Substitutions in a minibinder against a Kribbella YCII-related protein

The starting design was a helical minibinder of 94 residues, modelled against a YCII-related domain-containing protein from Kribbella.

Target sequence: MAKYLILLTAPDHYNRWNAADETTRDQYLADLAAFTTAVRAHGTLHAVLPLLPTEPPTDLHGAYLVDLPDHSTADNLTKLLPSPCEIRECQDVGIPITA

Starting design: SKMKKNIRYIKKVLRYLAEKLKDEKDEELKKIIKAIEEEEDIEEFMKLVKELQELLQAYIPKEGDPDLAAIFMPLSYEFAMLEAEFREEKRKKS

The binder's fourth helix lay across target Trp17, Leu32, Val48 and Pro50. Its first helix faced target Glu22, Arg25, Asp26 and Leu29, and the loop before the fourth helix met target Arg40. Every structure and binding outcome here came from computation, not experiment. Each new design carried substitutions in the binder and was compared with the reference, the best design up to that point.

1. D65A replaced a loop aspartate whose backbone hydrogen-bonded to target Arg40. It was predicted to improve binding, and this design became the reference. Ala65 made no steady contact, and binder Gly64 and Pro66 lost backbone hydrogen bonds, while binder Asp67 settled against Arg40. That acid may have been better placed to meet the arginine.

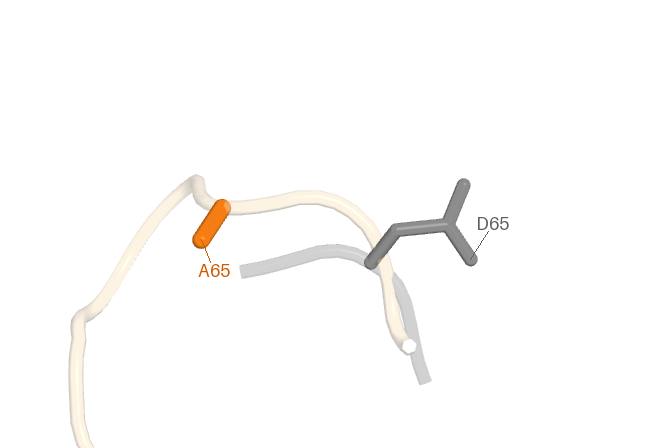
D65A, with the old binder laid onto the new pose and no target residue near enough to draw; close-ups show old side chains gray, new ones orange and target residues blue. These views use one predicted model apiece and draw its polar contacts as dashes; the text goes by what most predictions agree on, which may be fewer bonds.

2. In I60R+S76Y, Ile60 had rested on target Leu45 and Val48, its backbone bonded to Arg40, and Ser76 had touched target Pro50. The pair was predicted to diminish binding sharply. No reliable pose emerged, so the cause remained unclear.

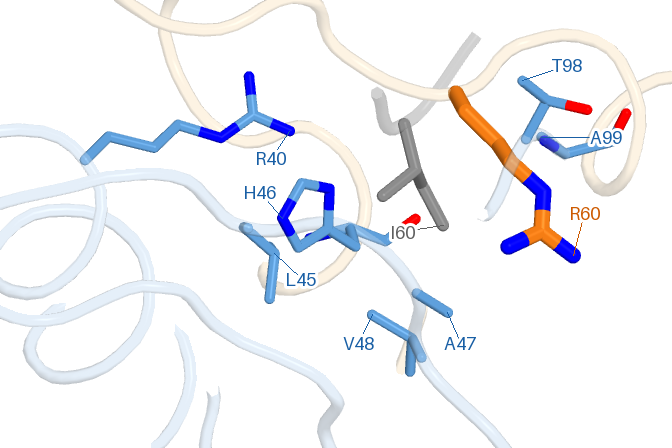
I60R, laid onto the earlier pose, near target Arg40, Leu45 and Val48.

3. Q57E+A58H changed a glutamine hydrogen-bonded to the backbone of target Val48 and an alanine grazing target Ala99. The design was far inferior by the score, and its placement was uncertain. One possibility was that glutamate lacked a hydrogen-bond donor the site needed.

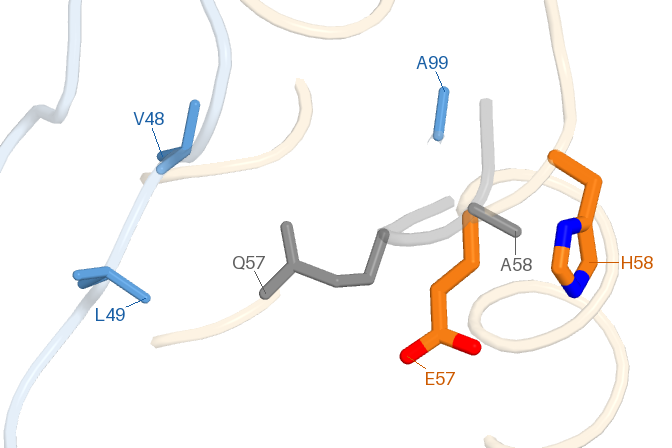
Q57E+A58H beside target Val48, Leu49 and Ala99.

4. Next came M73Y+E78M. Met73 had nestled among target Leu32, Val48, Leu49, Pro50, Gly62 and Tyr64, while Glu78 had a hydrogen bond to target Trp17 and a salt bridge to Arg25. The pair was predicted to be very harmful. Tyr73 kept only Val48, and Met78 offered only nonpolar contact with Trp17 and Leu29. Either loss could have mattered.

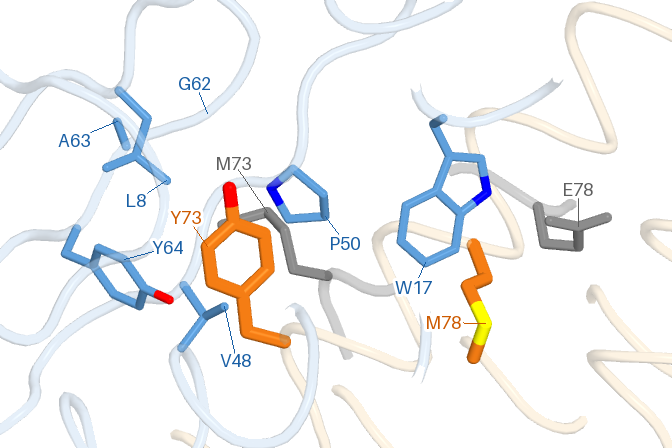
M73Y+E78M among target Trp17, Val48, Pro50 and Tyr64.

5. P61D+A70G altered a proline brushing target Leu45 and His46, and an alanine seated on target Leu32 and Ala33. This was predicted to impair binding severely. Both new residues only skimmed the target. Glycine gave up a packing methyl group and may also have loosened the helix.

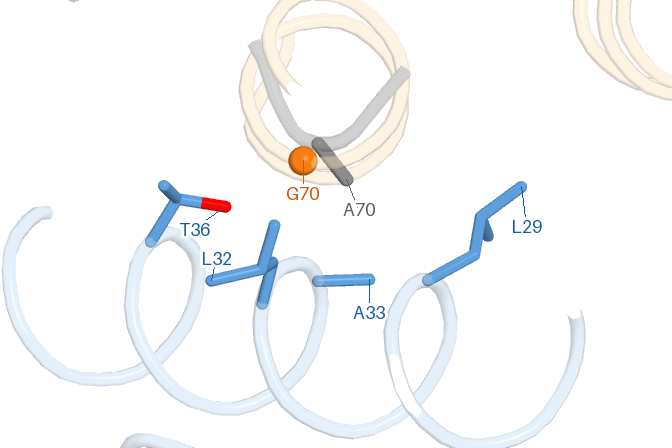
A70G opposite target Leu29, Leu32, Ala33 and Thr36.

6. P61S+M73F revisited the peripheral proline and the methionine in the target's hydrophobic pocket. By the score, it was inferior. Phe73 kept methionine's partners and added target Leu8, but binder Tyr77 slipped off target Tyr28 and lost its packing against His61. The rigid ring may have disturbed its neighbor, although Ser61 could also have contributed.

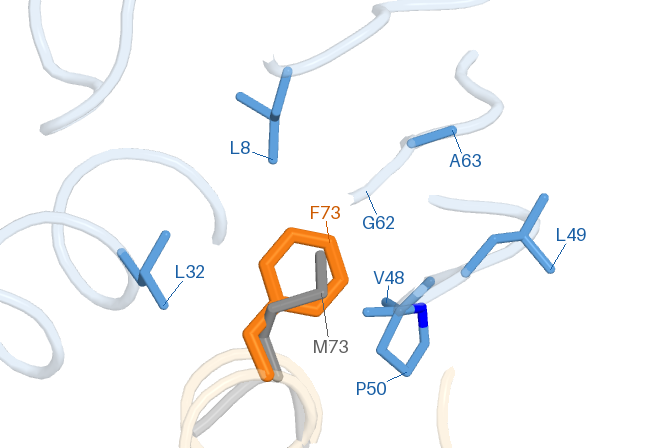
M73F among target Leu8, Leu32, Val48 and Pro50.

7. Y77F removed the hydroxyl from a tyrosine that lay against target His13, Tyr14, Trp17, Tyr28 and His61 and hydrogen-bonded to His61. It was predicted to be harmless but no real gain, so the reference stayed. Phe77 kept the packing without the hydrogen bonds, suggesting that the ring mattered more than the hydroxyl.

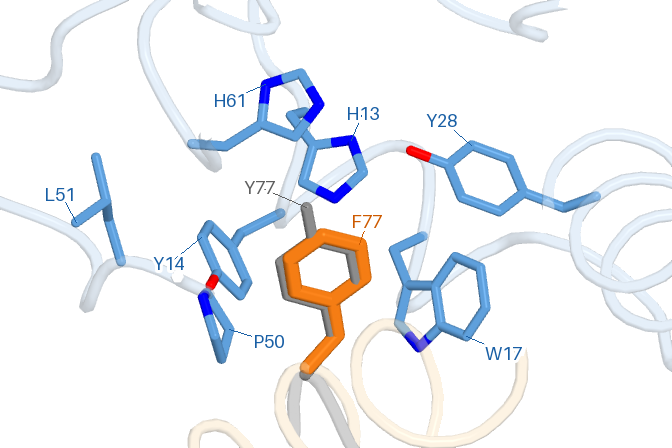
Y77F surrounded by target His13, Tyr14, Trp17, Tyr28 and His61.

8. In Y16M+A70E, Tyr16 had leaned on target Leu29, and Ala70 on target Leu32 and Ala33. The substitutions were predicted to diminish binding greatly. Met16 still reached Leu29, and Glu70 touched all of these residues. A charge on so nonpolar a patch was plausibly costly.

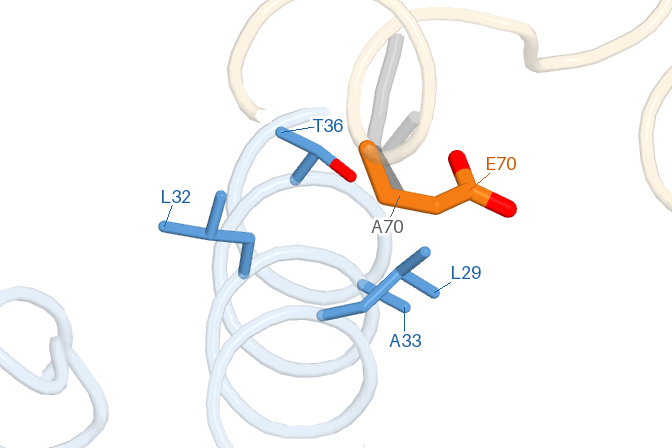
A70E facing target Leu29, Leu32 and Ala33.

9. A58P+F72N replaced the alanine near target Ala99 and a phenylalanine covering target Val48 and Pro50. The resulting design was much inferior by the score. Pro58 had no lasting contact, and Asn72 scarcely reached the old partners. Lost hydrophobic cover and a proline within a helix were both possible causes.

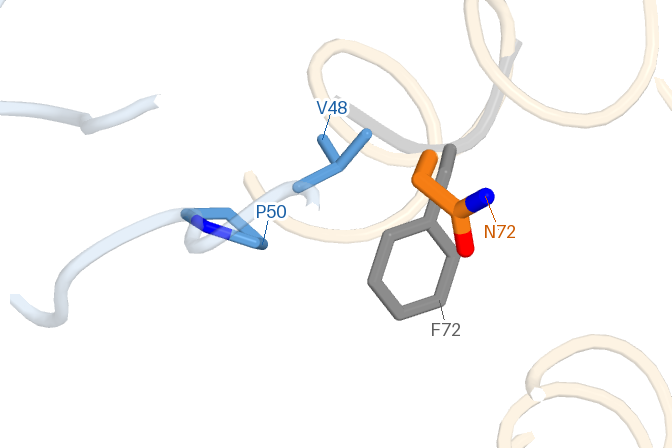
F72N beside target Val48 and Pro50.

10. A58K+E78Q changed that same alanine and the glutamate bound to target Trp17 and Arg25. It was predicted to impair binding heavily. Lys58 found no steady partner. Gln78 hydrogen-bonded to both target residues but could not form a salt bridge, which hinted that the charge mattered.

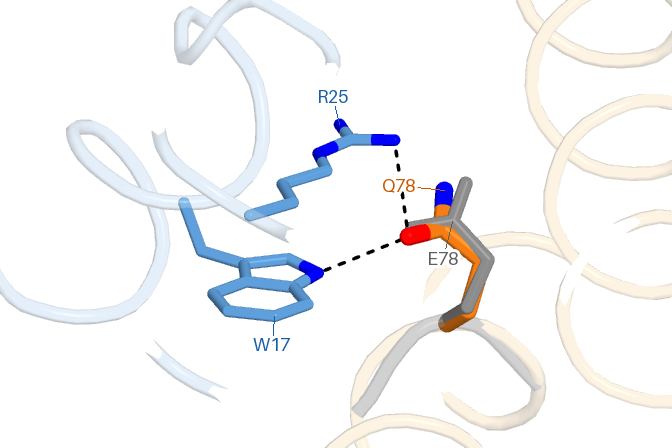
E78Q with target Trp17 and Arg25.

11. With A70Q+M81A, the old residues had touched target Leu32 and Ala33, and target Tyr14, respectively. The combination was predicted to be highly harmful. Gln70 added contact with Leu29, while Ala81 left Tyr14 and merely grazed Asn18. Either crowding by the polar glutamine or the uncovered tyrosine might have been responsible.

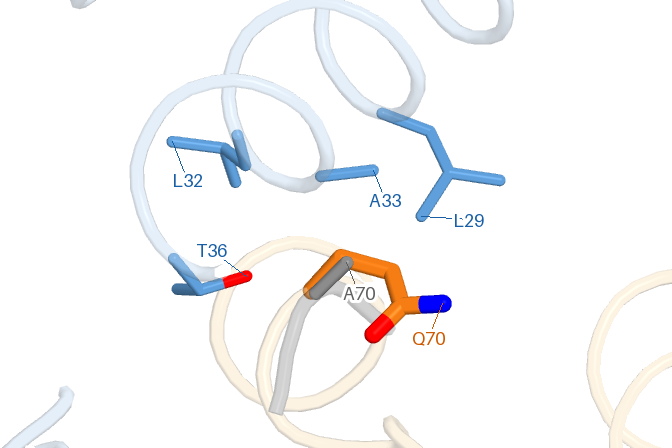
A70Q against target Leu29, Leu32 and Ala33.

12. A69L+M81L put leucines where Ala69 had met target Thr36 and Met81 had met target Tyr14. This was predicted to diminish binding. Leu81 kept Tyr14 and added Asn18. Leu69 reached target Arg40 and Leu45 instead of Thr36, perhaps displacing binder Asp67, which lost Arg40.

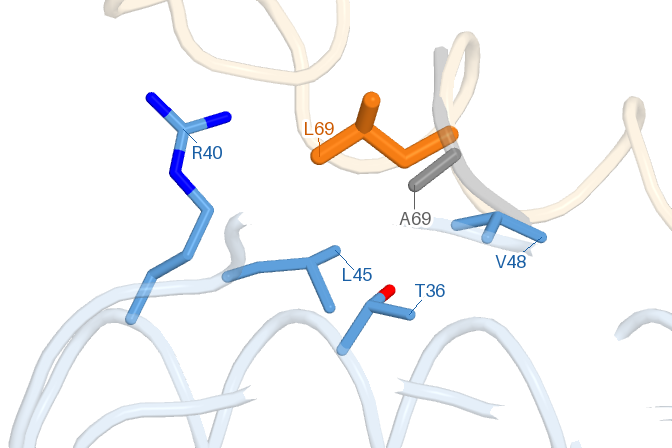
A69L near target Thr36, Arg40 and Leu45.

13. Y9L+D67L replaced a tyrosine lying on target Trp17 and Arg25, and the aspartate against target Arg40. The score placed this design as far inferior. Leu9 kept only Arg25, and Leu67 made no stable contact. The loop regained backbone hydrogen bonds to target Thr36 and Arg40, apparently without making up for the losses.

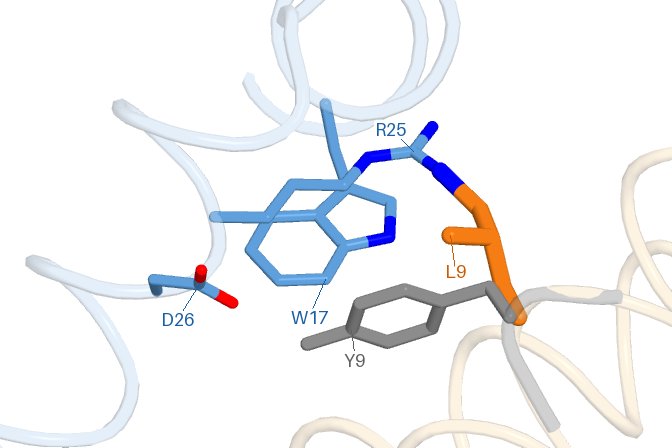
Y9L near target Trp17, Arg25 and Asp26.

14. D67I+E78Q removed the acids facing target Arg40 and Arg25. Together they were predicted to impair binding strongly. Ile67 lost touch with the target, and Gln78 again kept hydrogen bonds without the salt bridge. Both arginines probably preferred an acidic partner.

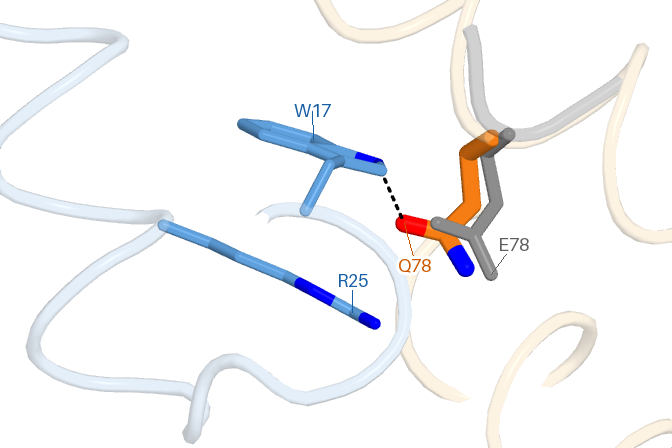
E78Q beside target Trp17 and Arg25.

15. M73L+M81Y exchanged the pocket methionine and the one on target Tyr14. The exchange was predicted to be harmful. Tyr81 gained hydrogen bonds to the backbone of target Tyr14 and Asn15, but Leu73 no longer reached target Leu49 or Gly62. Branched leucine may have fitted the pocket less well than flexible methionine.

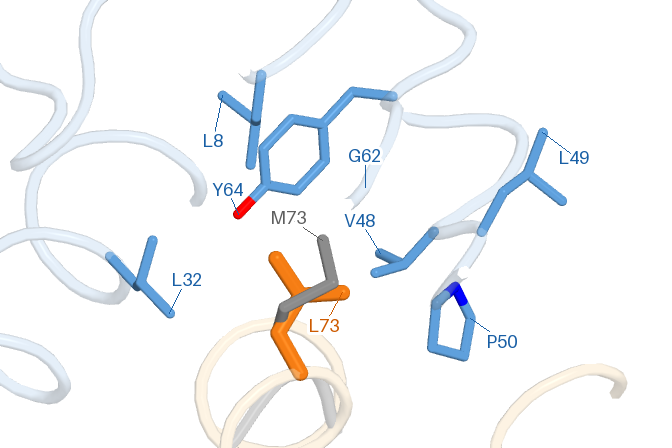
M73L among target Leu32, Val48, Leu49, Gly62 and Tyr64.

16. Y9M+D67Y returned to the tyrosine on target Trp17 and Arg25 and the aspartate on Arg40. It was inferior by the score. Met9 touched target Glu22 and Arg25, and binder Arg8 gained a salt bridge to Glu22, but Tyr67 had no steady partner. Losing the acid near Arg40 was again a possible cost.

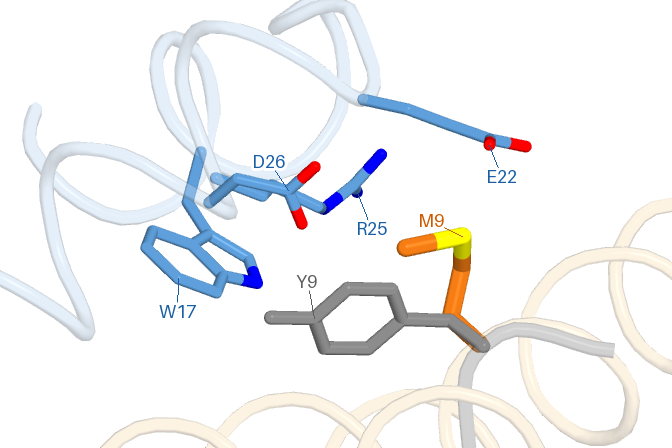
Y9M near target Trp17, Glu22, Arg25 and Asp26.

17. P74V+A84R changed a proline on target Trp17 and Leu32, and an alanine with no steady contact. The pair was predicted to boost binding greatly, and this design became the reference. Val74 sat on Trp17 and Leu29, while Arg84 only brushed target Asn15 and Asn18. Binder Tyr9 shifted from Trp17 to target Glu22 and Asp26. Valine restored a backbone NH and may have steadied the helix, though neither substitution was tested alone.

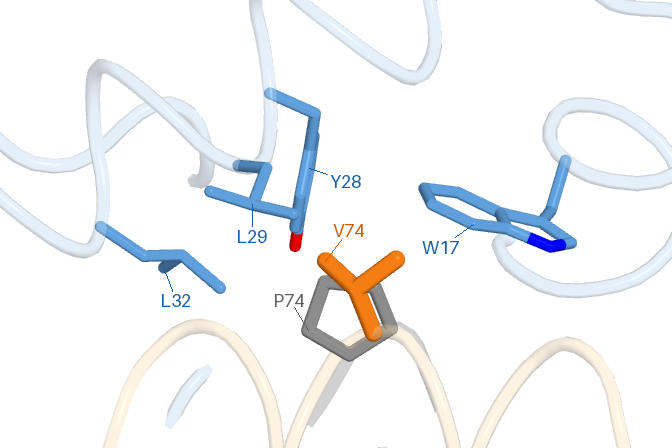
P74V among target Trp17, Tyr28, Leu29 and Leu32.

18. In Y9F+A70W, Tyr9 had lain on target Glu22 and Arg25 and hydrogen-bonded to Asp26, while Ala70 had touched target Leu29, Leu32 and Ala33. The pair was predicted to be severely harmful. No dependable pose was found, so the missing hydroxyl and the bulky tryptophan remained only suspects.

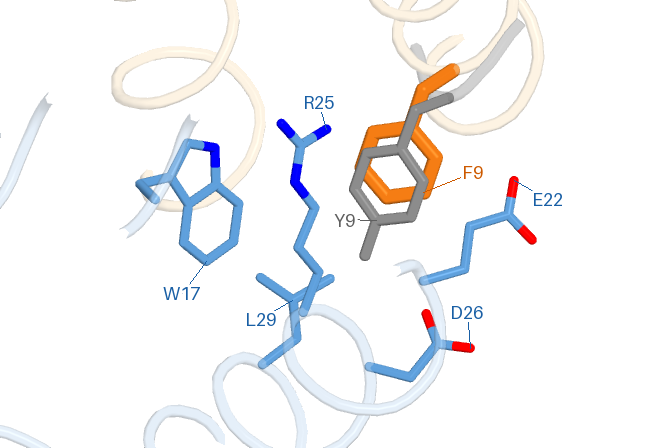
Y9F near target Glu22, Arg25 and Asp26.

The best design was number 17, which carried D65A+P74V+A84R. It was far superior to the start by the score, with a confidently predicted interface.

Final design: SKMKKNIRYIKKVLRYLAEKLKDEKDEELKKIIKAIEEEEDIEEFMKLVKELQELLQAYIPKEGAPDLAAIFMVLSYEFAMLEREFREEKRKKS

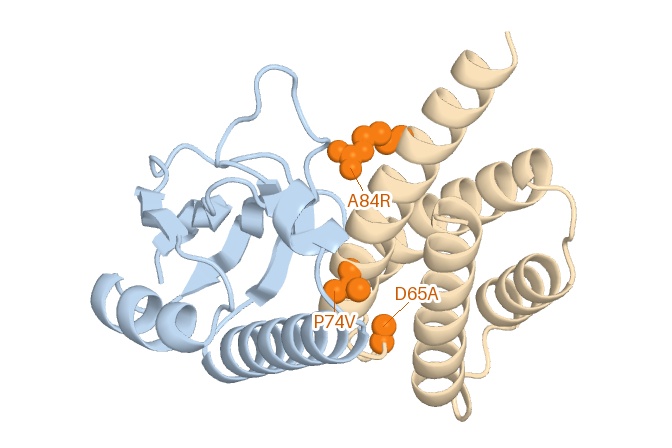
The final complex, with the target pale blue, the binder pale orange and the side chains that differ from the start as orange spheres.

For this target, the predictions favored a hydrophobic fourth helix flanked by matched charges. Its core was Phe72 over target Val48 and Pro50, flexible Met73 in the pocket between target Leu32 and Tyr64, Val74 on target Trp17 and Leu29, and an aromatic ring at 77, with or without a hydroxyl. Small alanines suited positions 69 and 70, while Ile60 and Met81 covered nonpolar edges. Around this core, Asp67 and Glu78 formed salt bridges with target Arg40 and Arg25, Lys12 paired with target Glu22 and Asp26, and Tyr9 hydrogen-bonded to Asp26.

The predictions disfavored removing the acid at 67 or 78, replacing Met73 or Tyr9, and putting glycine, polar or bulky residues at 70. These cautions all came from paired substitutions, so the share owed to each position remained uncertain.